The target is a bacterial polymerase nucleotidyl transferase domain-containing protein: MEQKEILEGLRVYKKRFSKQYGILDIGVFGSVARGDYDNESDVDIVVRLQKQDLFLLAGLKYDLEETFHRSIDIVAYRDTMNPFLKKRIDREAVYV

The starting binder is a 124-residue nanobody: QVQLQESGGGLVQPGGSLRLSCAASGFTSSIKGMSWVRQAPGEGREWVSGIHPQRGLVDYADSVKGRFTIARDNVKNTLYLLMDSLKSDDTAVYYCAKVTNPLYFDEERYADSWGQGTQVTVSS

Predicted complex (target, then binder):
Amino acid sequence: MEQKEILEGLRVYKKRFSKQYGILDIGVFGSVARGDYDNESDVDIVVRLQKQDLFLLAGLKYDLEETFHRSIDIVAYRDTMNPFLKKRIDREAVYV
Amino acid sequence: QVQLQESGGGLVQPGGSLRLSCAASGFTSSIKGMSWVRQAPGEGREWVSGIHPQRGLVDYADSVKGRFTIARDNVKNTLYLLMDSLKSDDTAVYYCAKVTNPLYFDEERYADSWGQGTQVTVSS
Repeated sequence: MEQKEILEGLRVYKKRFSKQYGILDIGVFGSVARGDYDNESDVDIVVRLQKQDLFLLAGLKYDLEETFHRSIDIVAYRDTMNPFLKKRIDREAVYV
Repeated sequence: QVQLQESGGGLVQPGGSLRLSCAASGFTSSIKGMSWVRQAPGEGREWVSGIHPQRGLVDYADSVKGRFTIARDNVKNTLYLLMDSLKSDDTAVYYCAKVTNPLYFDEERYADSWGQGTQVTVSS
């Protein structure tokens, strides 16, 4: 699955469901964002939420795994998150 | 396998209301998404509304937004389409469909089971 297809899927997801779920932004980081992934790599997703909600994160992971047929690692972006991960996302993330 | 049966169509005047039902039977635990699709005489199929049953996420075509409401009763395995403020251009056969990719429930390529359809006629 190409980066372009993943970004398009995220764009459709944001358009269709972000208002209902309070998703402010959604994007990819890691190998997909850099364009150097293979078909067995996890897809790293970052999301900005209006309110922190662990059930929502689990639901997004499930929805995106059903959409992409790939393993999804999803994180909620927060100023207080792990600083190493935060720097990586800030450098790499491609938001839709 | 999943079997789908629509009902509730009929003849109504403009401004009227109808409730369509779609009863699902068979291996209903496999249902990930469902949609309503309509086809007017001599036209292609037009997606109307879709639902992600487990999340309760819904969406509508712009042409019906604010007038139609999709809902699902998971206990009865029944999908509903509540149609209000009906117009003559809503006249069509309405089908329910099972969708294998609920993010793309507006794309026919992901519909793998269809009902027989129910006729809705809005007289001018």

The site is mostly helical. One stretch of the target supplies E8, G9, V12, Y13, R16, F17 and Y21, and another supplies G59, Y62, D63, E66 and T67. Numbering is sequential along each chain, with no antibody scheme. Every structure and binding effect here is computed rather than measured. Each design modifies the best so far, called the template.

The first design combines R to F at position 55 in CDR2 with L to W at position 103 in CDR3. The starting binder has no reliable pose, so the old contacts are unknown. Think of the pair as a predicted downgrade to binding. The pose remains uncertain, offering no explanation, and the template stays.

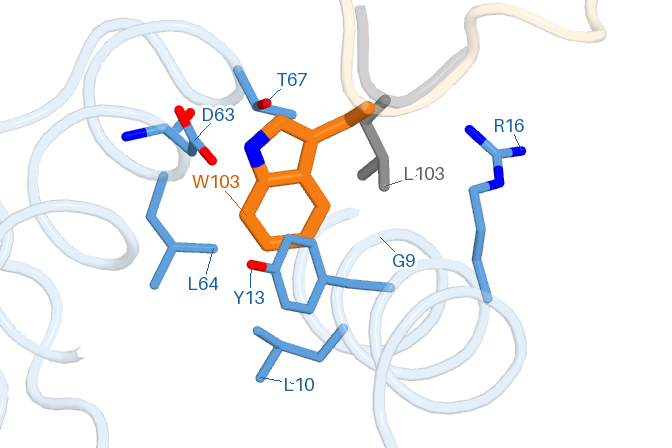
L to W at position 103, old side chain gray and new orange, with target residues including Y13, R16 and T67 in blue. Throughout, dashed lines are the polar contacts of just the one model drawn; the text follows the consensus of the predictions, so the two can differ.

Next comes E to R at position 107 in CDR3, again with no old contacts to read. Predicted affinity improves, and this becomes the template. R107 grazes target E8 and V12, so the gain may come from replacing a negative charge near E8 with a positive one.

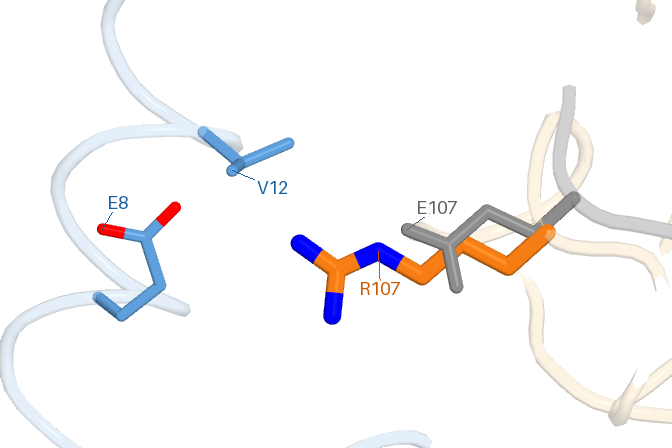
E to R at position 107, beside target E8 and V12.

P to V at position 53 changes a CDR2 residue with no consistent target contact. Modelled binding improves, and valine is kept. It makes no consistent contact either, but its neighbours shift: binder H52 and R55 settle against target F17, and binder L57 against target R16. H52 gives up a hydrogen bond to target D63, and R55 its packing against target Y21 and G59. Removing proline plausibly lets the loop reseat.

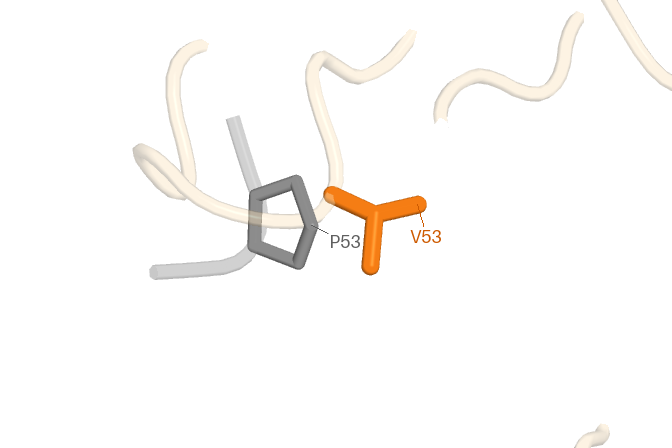
P to V at position 53, with no target residue close enough to draw.

R to P at position 107 replaces an arginine that now forms a salt bridge with target E8. With this substitution, predicted affinity falls steeply, so arginine stays. No dependable pose emerges; proline removes the charge and may also distort CDR3.

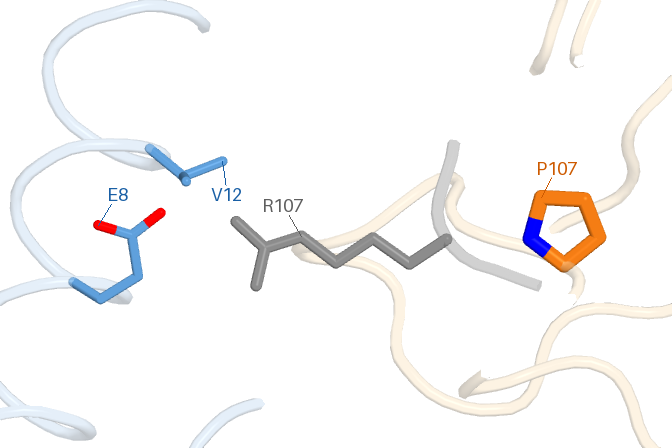
R to P at position 107, overlaid on the earlier pose, with target E8 and V12.

In CDR3, N to T at position 101 alters a residue hydrogen-bonded to the backbone of target T67. Think of it as a major downgrade to predicted binding, leaving the template unchanged. The pose becomes uncertain, perhaps because threonine's shorter reach cannot support that bond.

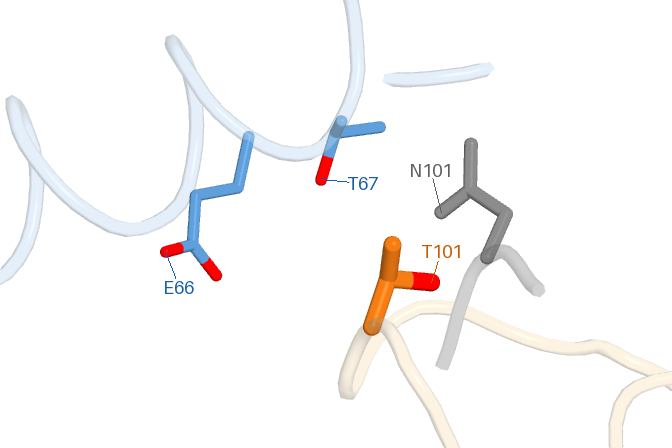
N to T at position 101, near target E66 and T67.

L to Y at position 57 changes a CDR2 side chain resting on target R16 and F17. Computed affinity improves, and tyrosine carries forward. Its partners are the same, but an aromatic ring probably offers a better face to both the flat arginine head and the phenylalanine.

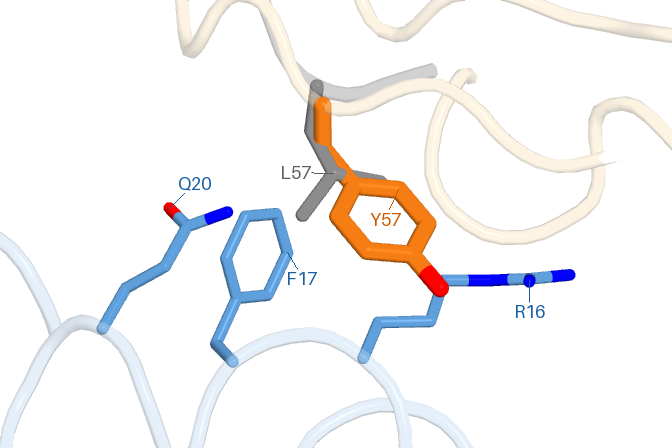
L to Y at position 57, with target R16, F17 and Q20.

The next design pairs P to L at position 102 with Y to S at position 104. In CDR3, the proline lies against target E66, and the tyrosine against target V12 and T67. Predicted binding deteriorates sharply, and neither is kept. The binder has no clear placement; lost loop stiffness, lost aromatic surface or both could be responsible.

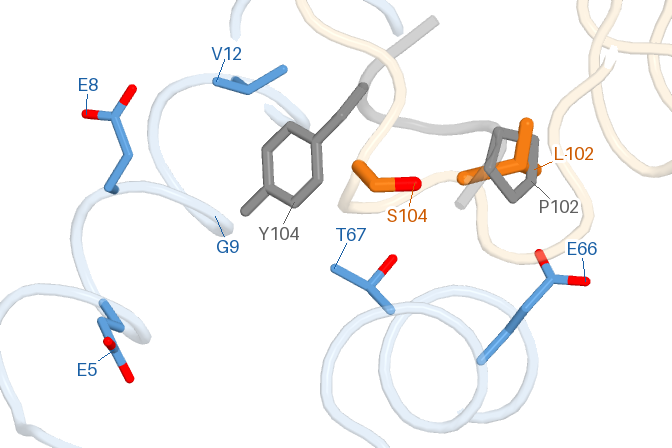
P to L at position 102 and Y to S at position 104, overlaid on the earlier pose near target V12, E66 and T67.

N to S at position 101 revisits the residue bonded to target T67's backbone. With serine there, modelled affinity drops far, so asparagine stays. S101 has no lasting contact, and binder D59 loses its salt bridge to target R16. Like threonine, serine may be too short to anchor the loop.

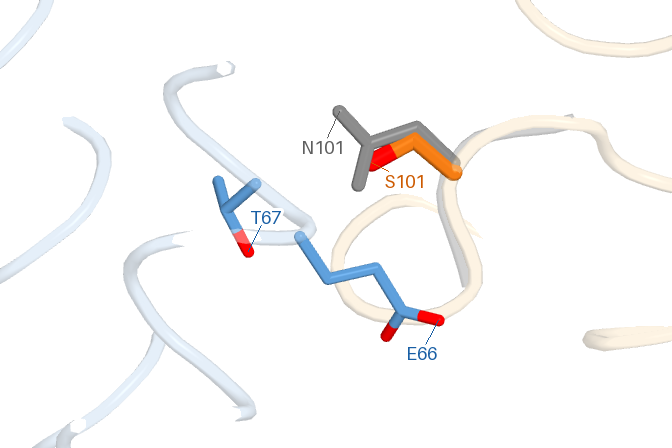
N to S at position 101, near target E66 and T67.

Q to R at position 54 in CDR2 arrives with A to F at position 111 in CDR3. Neither old residue consistently touches the target. Think of the pair as a predicted upgrade to binding; both join the template. R54 lies against target Y62 and forms salt bridges with D63 and E66, while F111 finds no steady partner. Binder R55 gains a hydrogen bond to target Y21, and binder K32 loses its salt bridge to target E66. Charge pairing is a plausible reason, though neither substitution is tested alone.

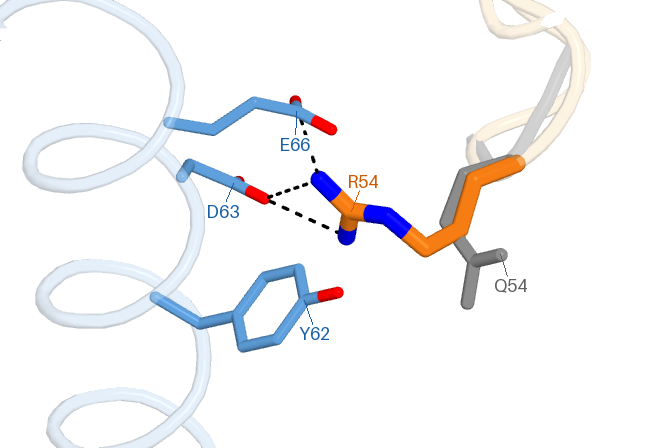
Q to R at position 54, with target Y62, D63 and E66.

Another design combines D to K at position 59 in CDR2 with L to W at position 103. The aspartate forms a salt bridge with target R16. The leucine nestles among target G9, V12, Y13, F17 and T67, its backbone hydrogen-bonded to R16. Predicted affinity is much worse, and both are dropped. No reliable pose remains: lysine may repel R16, tryptophan may crowd the leucine's space, or both.

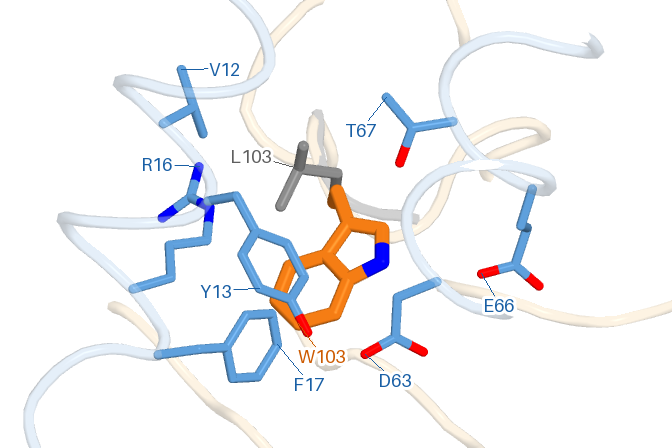
L to W at position 103, overlaid on the earlier pose near target V12, Y13, F17 and T67.

D to E at position 106 lengthens a CDR3 acid that also pairs with target R16. Computed binding deteriorates greatly, so aspartate stays. E106 keeps the salt bridge, but binder D59 loses its own. The extra methylene may upset an arrangement in which both acids share the arginine.

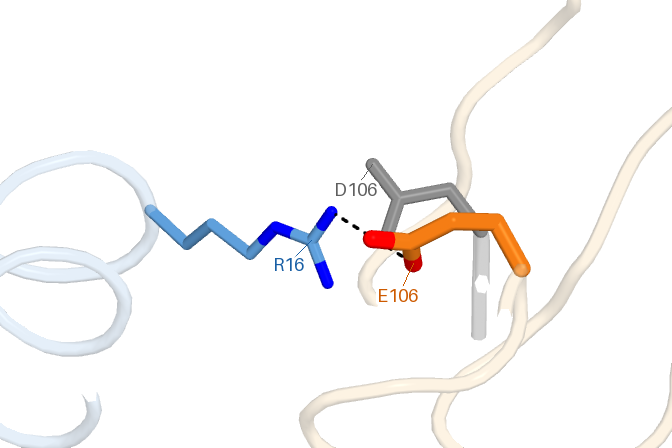
D to E at position 106, beside target R16.

L to E at position 103 changes only the leucine lodged among target V12, Y13, F17 and their neighbours. Here predicted affinity plunges, and the template holds. The pose is unresolved, probably because burying a charge in this largely nonpolar spot is costly.

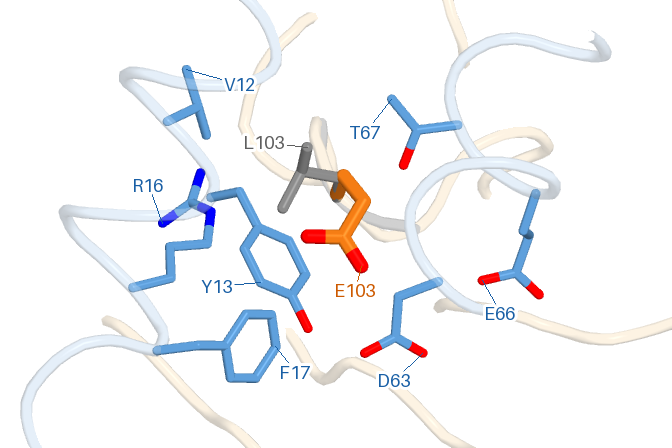
L to E at position 103, overlaid on the earlier pose near target V12, Y13, R16 and F17.

Y to Q at position 104 replaces a tyrosine that covers target G9, V12 and T67 and hydrogen-bonds to G9's backbone. Think of it as a large downgrade to modelled binding; tyrosine stays. The binder has no trustworthy placement. Glutamine can form hydrogen bonds, but likely cannot replace a broad ring lying over glycine.

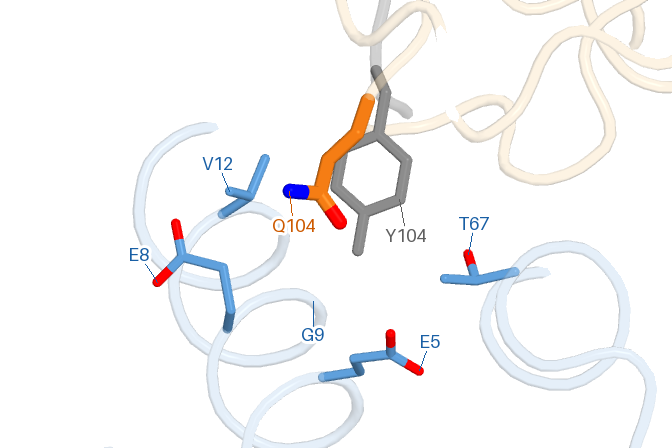
Y to Q at position 104, near target G9, V12 and T67.

H to R at position 52 in CDR2 comes with F to E at position 105 in CDR3. The histidine touches target F17, and the phenylalanine target R16. Predicted affinity worsens greatly, and neither is retained. Losing either ring could matter, but without a clear pose or separate designs, the cause stays open.

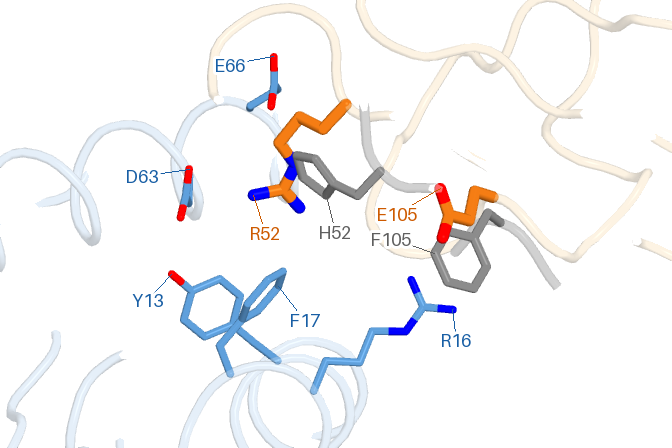
H to R at position 52 and F to E at position 105, near target R16, F17 and D63.

P to K at position 102 swaps the proline resting against target E66. Modelled binding deteriorates severely, so proline remains. Despite the nearby acid, lysine yields no settled pose, suggesting that proline's shape and stiffness matter more than a possible charge pair.

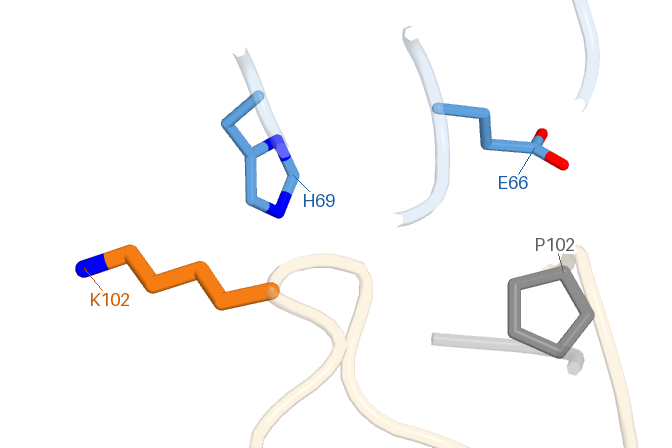
P to K at position 102, overlaid on the earlier pose, with target E66 and H69.

R to K at position 55 alters an arginine that leans on target F17 and Y21, hydrogen-bonds to Y21 and G59's backbone, and forms a salt bridge with D63. With lysine, predicted affinity is roughly preserved, and the template keeps arginine. K55 retains most of those interactions, which may explain the tolerance. The G59 bond goes, as does the packing of binder H52 and P102 against the target.

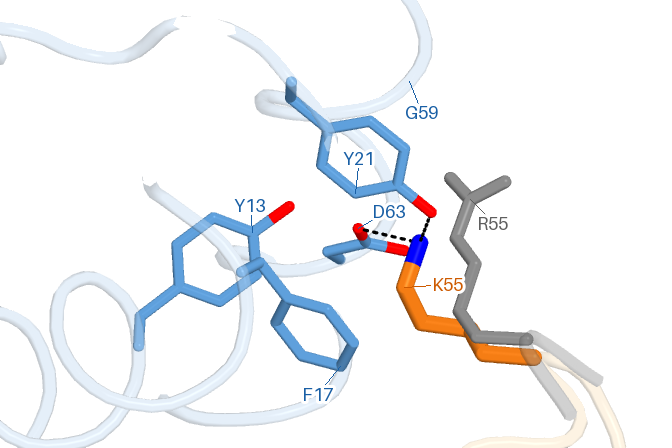
R to K at position 55, near target F17, Y21, G59 and D63.

T to S at position 100 trims a CDR3 residue with no regular target contact. Think of it as about neutral for predicted binding; the template is unchanged. Serine has no regular contact either, so the missing methyl probably matters little.

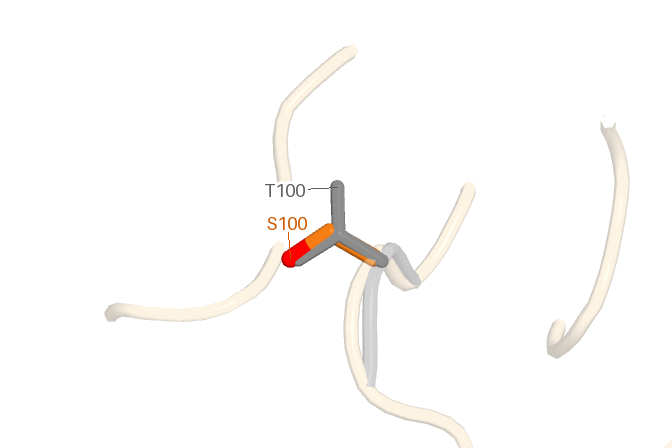
T to S at position 100, with no target residue within drawing range.

D to Y at position 59 replaces an acid paired with target R16. Computed affinity is far worse, and aspartate stays. Y59 only brushes target F17. Binder H52 and R55 leave F17, and R55 loses its bond to target G59. New contacts, a hydrogen bond from binder H52 to target E66 and packing of binder Y57 against target Q20, apparently cannot offset these losses and the missing salt bridge.

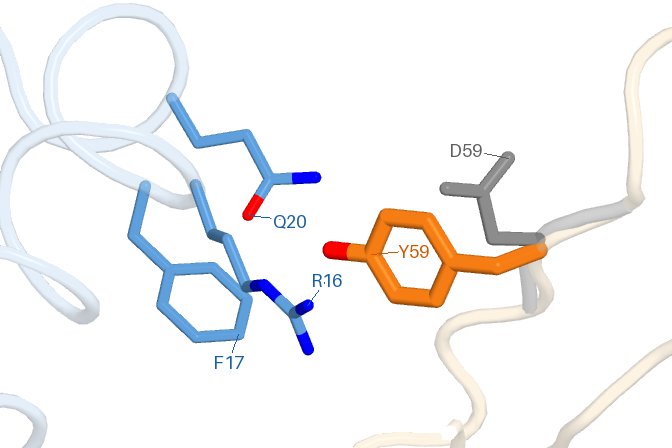
D to Y at position 59, with the old binder overlaid on the new pose beside target R16, F17 and Q20.

The best design overall carries V53, R54, Y57, R107 and F111. Its predicted binding is far better than the start's, and its interface is modelled with confidence: QVQLQESGGGLVQPGGSLRLSCAASGFTSSIKGMSWVRQAPGEGREWVSGIHVRRGYVDYADSVKGRFTIARDNVKNTLYLLMDSLKSDDTAVYYCAKVTNPLYFDRERYFDSWGQGTQVTVSS

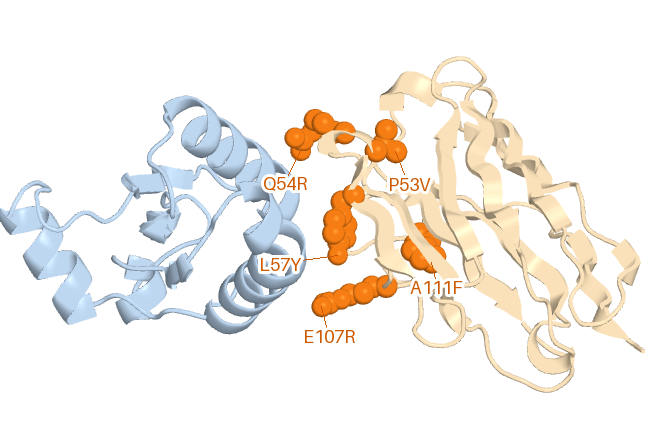
The final complex, with the target pale blue, the binder pale orange and side chains that differ from the start as orange spheres.

Against this target, the predictions favor a nonpolar centre ringed by matched charges. In the binder's CDR3, that means leucine at 103 and tyrosine at 104 over target G9, V12 and T67, supported by asparagine at 101 and proline at 102. Around target R16, they favor binder aspartates at 59 and 106 and an aromatic ring at 57. Binder H52 and F105 add packing, though their separate contributions are untested.

Positive side chains suit the target's acids: binder R107 faces target E8, binder R54 faces target D63 and E66, and either arginine or lysine at 55 reaches D63. Valine is preferred to proline at 53. The predictions argue against putting an acid at 103, removing the ring at 104, shortening 101, replacing proline at 102 or introducing it at 107, and disturbing the aspartates around target R16, even by a single methylene at 106.